# A nanobody against an Xre-family antitoxin

The target was an Xre-family antitoxin from a toxin-antitoxin system of Pseudomonadota, possibly a single domain of the full protein. Its site was mostly helical, with charged side chains surrounding a small patch of isoleucine and glycine.

Target sequence: MCISERLRQVCEVKNWKITDFAEQTGIAYRTMQGYIGGEREPNAEGMAGIAKAGVNLNWLVSGEGEMFQAVTPKNTISEQEEKLIADYRTMPENLKDAFAISFKEISEKQ

Starting nanobody: QVQLVESGGGLVQAEGSLRLSCLVSGDIFDYDWMGWYRQAPGKQREFVARIDDYDDTDYADSVRGRFTISKDNSKKTLYLQMGSLQPEDTAVYYCRLLSSRDYWGQGTQVTVSS

Residues are numbered sequentially along each chain, not by an antibody scheme. All structures and outcomes here were computed rather than measured, so every statement about binding is a prediction from a modelled interface.

In the starting model, the binder's CDR1 loop lay against the target's Lys17, Ile18 and Gly37. CDR2 reached the target's Lys17, Tyr29, Arg30, Gln33 and Glu39, the framework also touched Glu39, and CDR3 met Arg8 and Gly37. Each step made one or two swaps in the reference, the best design up to that point.

## CDR1 and the neighbouring loops

Step 1 combined Y31D and D32E in CDR1, and predicted binding was weaker. The backbone of the binder's Tyr31 had hydrogen-bonded to the target's Lys17, while the binder's Asp32 lay against the target's Ile18 and hydrogen-bonded to its backbone. The variant could not be placed reliably. Glutamate's extra length may have spoiled that close fit, but the swaps were not tested separately.

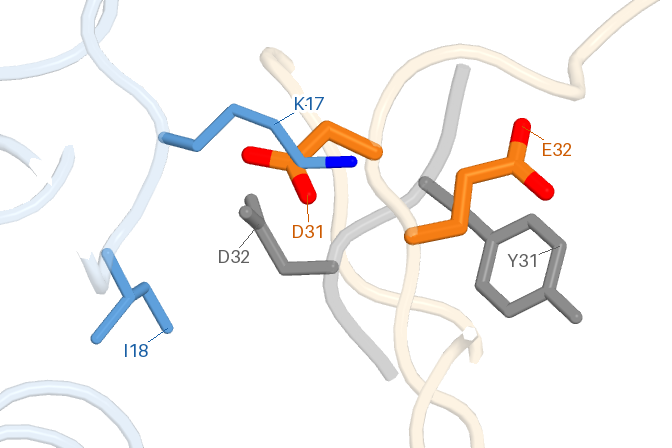
Y31D and D32E overlaid on the earlier pose near Lys17 and Ile18, with old side chains gray, new ones orange and target residues blue. Each close-up shows one of several predicted models, with close polar atoms joined by dashes; only those that persist from model to model count as bonds in the text.

Step 2, Y54K in CDR2, was favored by the calculation and became the reference. Neither tyrosine nor lysine touched the target consistently, so direct contacts did not explain the gain. A positive charge might have eased repulsion within this aspartate-rich loop.

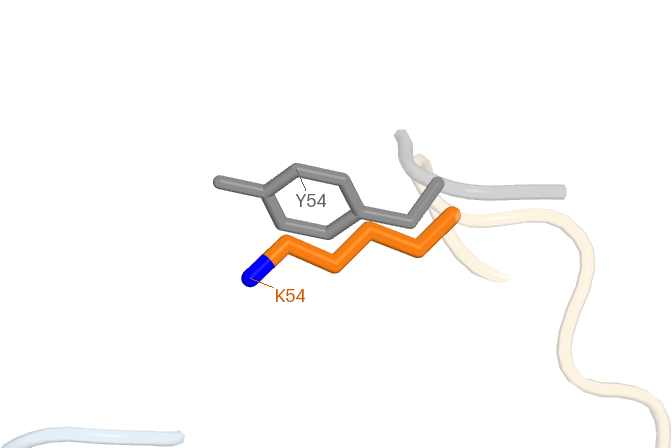
Y54K, with no target residue close enough to be drawn.

With W33L in CDR1, step 3, computed binding went down sharply. The binder's Trp33 had rested on the target's Gly37, where the absence of a side chain lets a flat ring approach the backbone. The leucine variant had no dependable pose, suggesting that leucine could not replace that support in this setting.

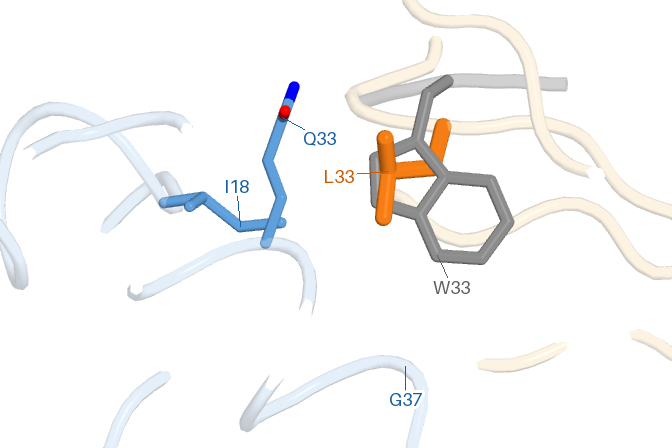
W33L beside the target's Ile18, Gln33 and Gly37.

Step 4 paired D30Q in CDR1 with S100Y in CDR3 and was strongly disfavored by the calculation. In the reference, the binder's Asp30 formed a salt bridge with the target's Lys17, and its Ser100 grazed the target's Glu12. The variant's placement was uncertain. Either the lost charge or the added bulk could have been responsible.

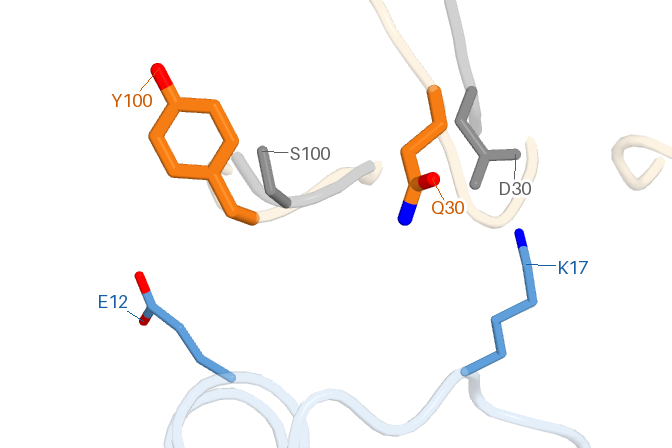
D30Q and S100Y with the target's Lys17 and Glu12.

## CDR3 and the middle of the site

Step 5 introduced R101P in CDR3, which was predicted to bind more weakly. The binder's Arg101 had no lasting contact with the target, and the variant yielded no trustworthy pose. Because proline restricts the backbone, a change in loop shape was a possible cause.

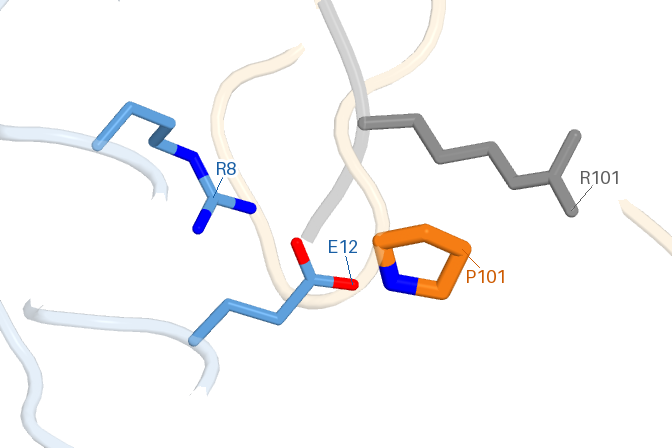
R101P near the target's Arg8 and Glu12.

In step 6, D52W in CDR2 and L98Q in CDR3 made predicted binding much weaker. The binder's Asp52 had hydrogen-bonded to the target's Tyr29, and its Leu98 had leaned on the target's Arg8. No convincing pose emerged. One swap put a large ring at a compact polar contact and the other made a nonpolar contact polar, so either could have hurt.

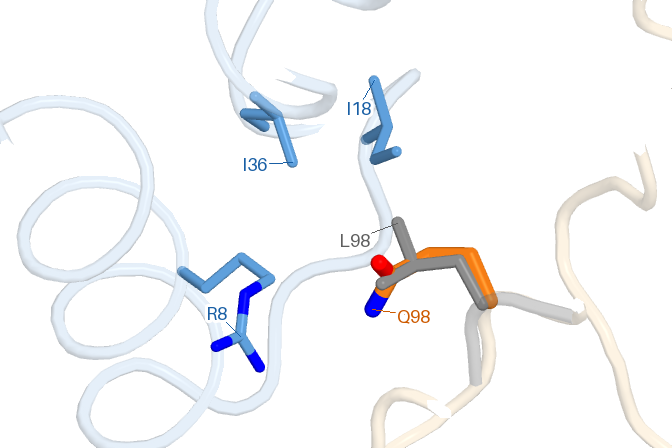
L98Q overlaid on the earlier pose, with the target's Arg8, Ile18 and Ile36.

Step 7 brought W33Y together with D56E in CDR2, and computed binding fell steeply. The binder's Trp33 had covered the target's Gly37, and its Asp56 had formed a salt bridge with the target's Arg30. Although the swaps kept a ring and a negative charge, the model could not settle on a pose. Shape probably mattered as well as chemical class.

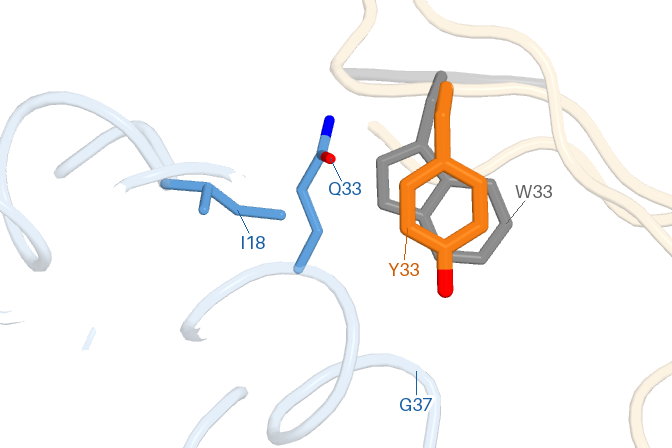
W33Y beside the target's Ile18, Gln33 and Gly37.

Step 8 combined W33L and R101P, and the design was predicted to bind far more tightly, becoming the reference. The binder's Leu33 nestled against the target's Ile18 and Gln33 instead of Gly37, while its Pro101 made no steady contact. The binder's Asp32 now also lay against the target's Lys17. In CDR3, the Ser99 backbone hydrogen-bonded to the target's Arg8, and Ser100 pressed against that arginine too. The binder's Asp30 lost its salt bridge to Lys17, and Leu98 loosened from Arg8.

Each swap had been disfavored alone in the same reference, so the gain belonged to the pair. Perhaps proline shaped CDR3 in a way that worked only with the smaller residue at binder position 33.

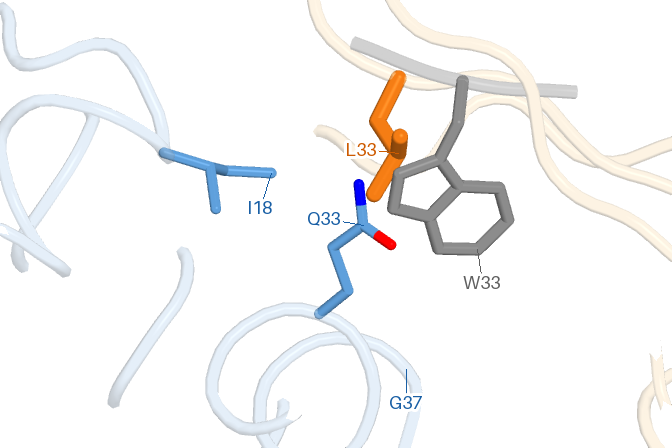
W33L among the target's Ile18, Gln33 and Gly37.

## The polar rim and nearby packing

Step 9, R50N in CDR2 with S100N, was heavily disfavored by the calculation. The binder's Arg50 had lain along the target's Gln33 and formed a salt bridge with Glu39, whereas the shorter, neutral asparagine held neither. The binder's Ser100 had touched the target's Arg8 and Gln9 and hydrogen-bonded to Glu12, but Asn100 merely rested on Glu12.

The pose shifted, breaking the links from the binder's Tyr37, Asp52 and Asp53 to the target's Glu39, Tyr29 and Lys17, respectively. New contacts, including salt bridges from the binder's Asp30 and Asp32, evidently did not compensate.

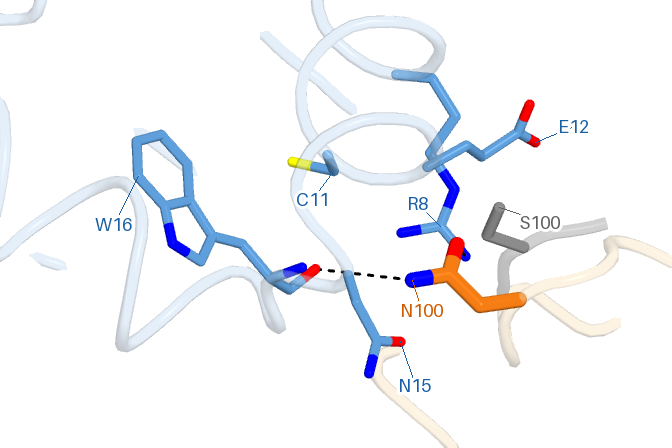
S100N, with the old binder laid onto the new pose, near the target's Arg8, Cys11, Glu12, Asn15 and Trp16.

For D32W with L98V, step 10, predicted binding was much weaker. The binder's Asp32 had fitted against the target's Lys17 and Ile18, hydrogen-bonding to the Ile18 backbone, while its Leu98 only brushed the target's Arg8, Ile36 and Gly37. The resulting pose was unreliable. Tryptophan in the aspartate's place seemed the likelier cause, though it was not isolated.

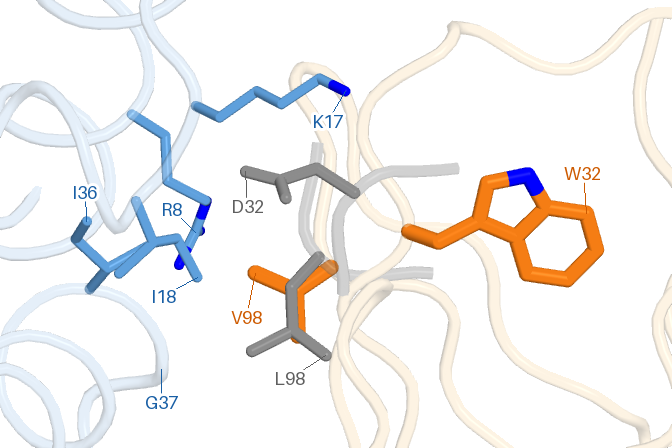
D32W and L98V with the target's Arg8, Lys17, Ile18, Ile36 and Gly37.

Step 11 joined D53E in CDR2 to S100G, and computed binding dropped a long way. The binder's Asp53 had formed a salt bridge with the target's Lys17, and glycine removed the Ser100 side chain from beside the target's Arg8, Gln9 and Glu12. With no credible pose, the contribution of each swap was unclear.

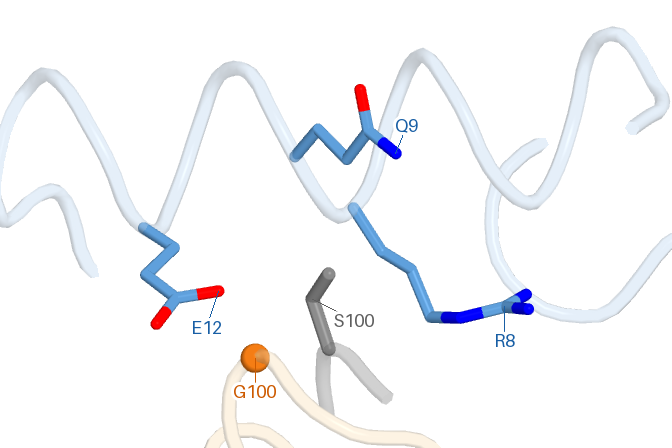
S100G overlaid on the earlier pose, with the target's Arg8, Gln9 and Glu12.

Step 12 made D53E alone, which was predicted to bind far more weakly. Glutamate kept the charge but not the salt bridge to the target's Lys17, which paired with the binder's Asp30 instead. The binder's Ser99 also lost its backbone hydrogen bond to the target's Arg8. One extra methylene was enough for a large loss, suggesting that this position needed aspartate's exact reach.

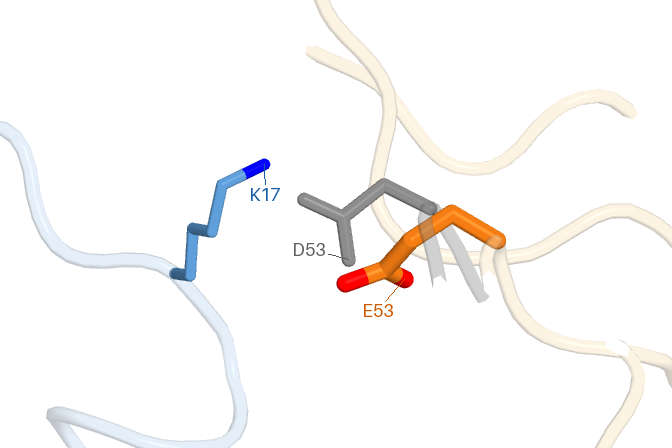
D53E beside the target's Lys17.

Step 13 paired L33I with S99T, and the calculation strongly disfavored them. The binder's Leu33 had sat against the target's Ile18 and Gln33, and its Ser99 backbone had bonded to the target's Arg8. The variant found no secure placement. Both new residues branch next to the backbone, which could have disturbed either the packing or the loop shape.

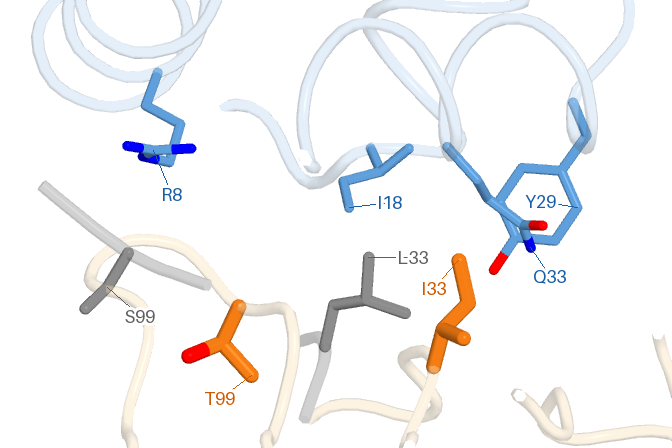
L33I and S99T with the target's Arg8, Ile18, Tyr29 and Gln33.

## The Tyr29 helix and the Arg8 helix

With D52Y, step 14, predicted binding was far weaker. The binder's Asp52 had hydrogen-bonded to the target's Tyr29, and the variant's pose could not be trusted. Together with the earlier design containing tryptophan here, this suggested that a large ring was a poor substitute for the small acid.

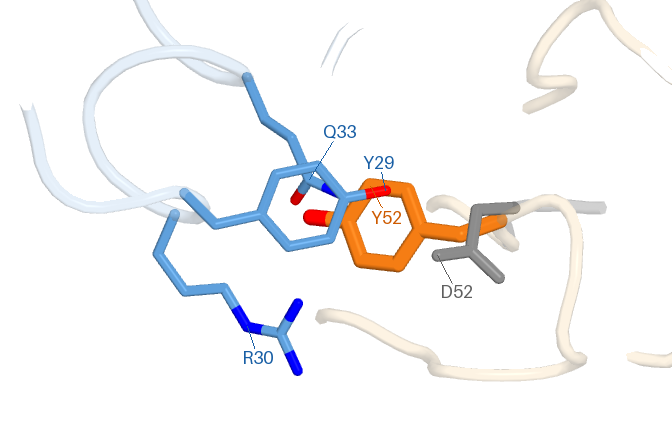
D52Y overlaid on the earlier pose, with the target's Tyr29, Arg30 and Gln33.

In step 15, L33F sent computed binding down sharply. The binder's Phe33 still touched the target's Ile18 but traded Gln33 for Gly37, and the pose moved. The binder's Tyr37 switched its hydrogen bond from the target's Glu39 to the Gly37 backbone, while the binder's Arg96 lost its bond to that backbone. The binder's Asp58 also stopped packing against the target's Arg30. With Pro101 present, the ring apparently fitted less well than leucine.

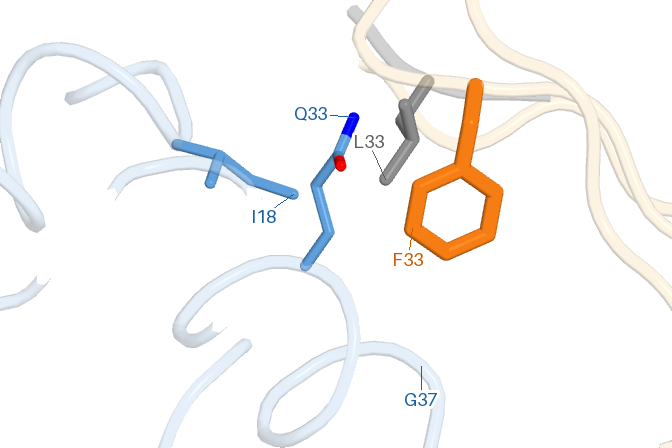
L33F among the target's Ile18, Gln33 and Gly37.

Step 16, S100T, was predicted to bind more weakly. The binder's Thr100 touched the target's Glu12 but lacked serine's hydrogen bond to it and its contacts with Arg8 and Gln9. The added methyl group may have kept the hydroxyl from sitting properly against this helix.

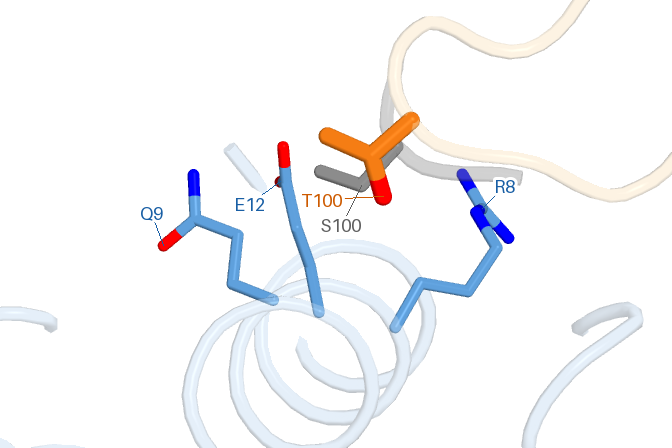
S100T beside the target's Arg8, Gln9 and Glu12.

Step 17 combined D58E in CDR2 with S100E, and predicted binding weakened greatly. The binder's Asp58 had lain against the target's Arg30 in a salt bridge, and its Ser100 had bonded to the target's Glu12. No reliable pose was found. A glutamate facing Glu12 would be expected to repel it, though the longer acid at binder position 58 may have contributed.

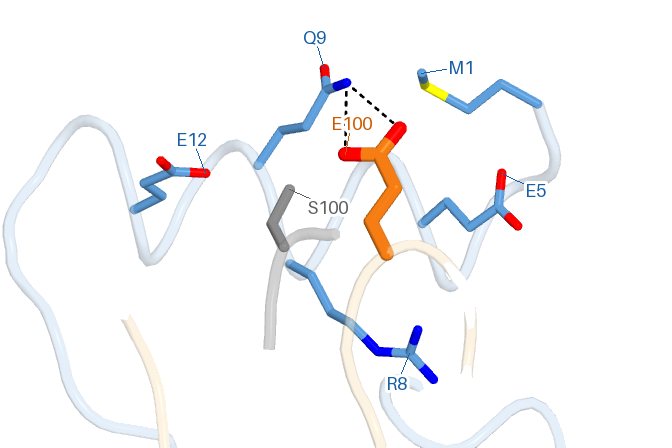
S100E near the target's Met1, Glu5, Arg8, Gln9 and Glu12.

Step 18, R50H with D102Y in CDR3, was strongly disfavored by the calculation. The binder's Arg50 and Asp102 had formed salt bridges with the target's Glu39 and Arg8, respectively. The variant's position was unresolved. Losing those charge pairs probably outweighed any relief of repulsion between the binder's Asp102 and the target's Glu5.

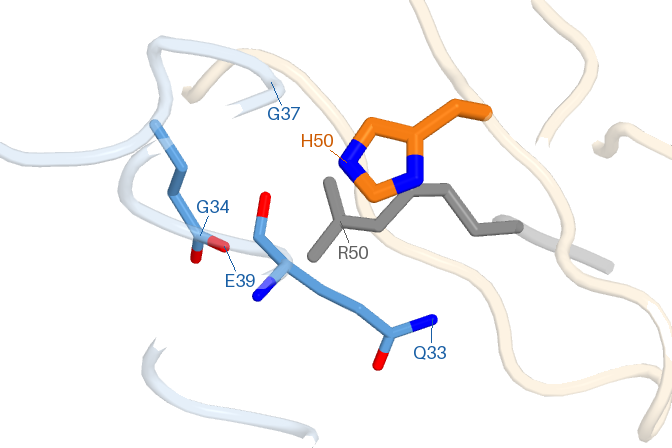
R50H with the target's Gln33, Gly34, Gly37 and Glu39.

With D58N, step 19, predicted binding was about the same, and the reference was kept. The binder's Asn58 still lay against the target's Arg30 and exchanged the salt bridge for a hydrogen bond to the target's Gln33. The new bond may have offset the lost charge, particularly with the binder's Asp56 available to pair with Arg30.

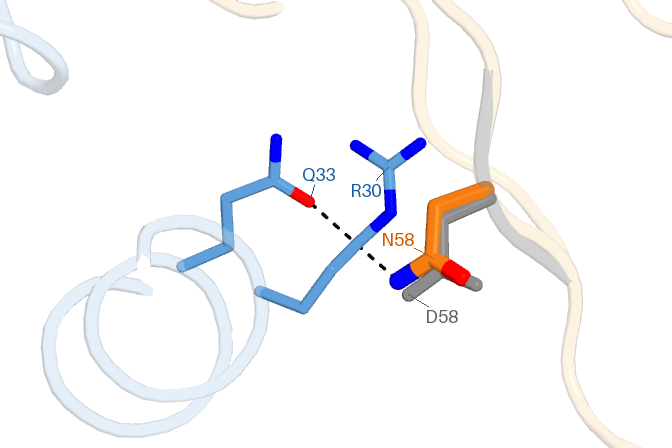
D58N beside the target's Arg30 and Gln33.

## The whole interface

The best design came from step 8 and carried Y54K, W33L and R101P. It was predicted to bind far more tightly than the starting nanobody, and its interface was modelled with confidence.

Final nanobody: QVQLVESGGGLVQAEGSLRLSCLVSGDIFDYDLMGWYRQAPGKQREFVARIDDKDDTDYADSVRGRFTISKDNSKKTLYLQMGSLQPEDTAVYYCRLLSSPDYWGQGTQVTVSS

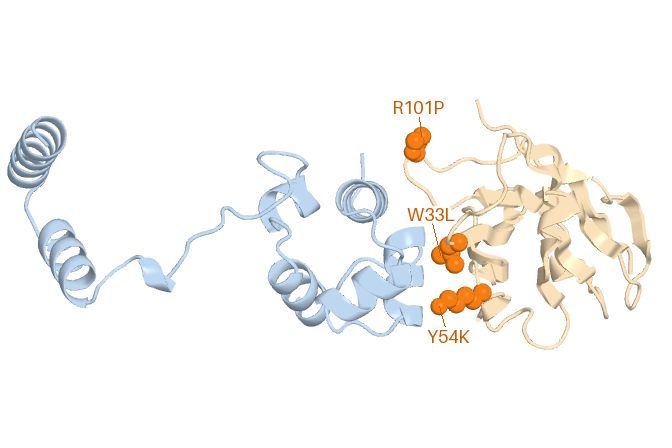
The final complex, with the target pale blue, the binder pale orange and side chains that differ from the start as orange spheres.

## What this target wants from a binder

The predictions favored leucine at binder position 33, against the target's Ile18 and Gln33, but only together with Pro101. They also favored Lys54, although neither it nor the proline made steady target contact.

Around that centre, the favored design used short acids: Asp32 at the target's Ile18 backbone, Asp52 at Tyr29, Asp53 at Lys17, Asp56 and Asp58 at Arg30, and Asp102 at Arg8. Of these, position 58 also tolerated asparagine. The binder's Arg50 and framework Tyr37 and Phe47 met the target's Glu39, and its Arg96 bonded to the Gly37 backbone. Its Ser99 backbone held the target's Arg8, while Ser100 offered a small hydroxyl to Glu12. Several of these residues were changed only in pairs or not at all, so their individual importance remained uncertain.

The clearest things to avoid, according to the calculations, were a longer acid at binder position 53, a large ring at 52, phenylalanine at 33 alongside Pro101, and even threonine's extra bulk at 100. The predictions favored matching each side chain's length and shape to the site as closely as its charge.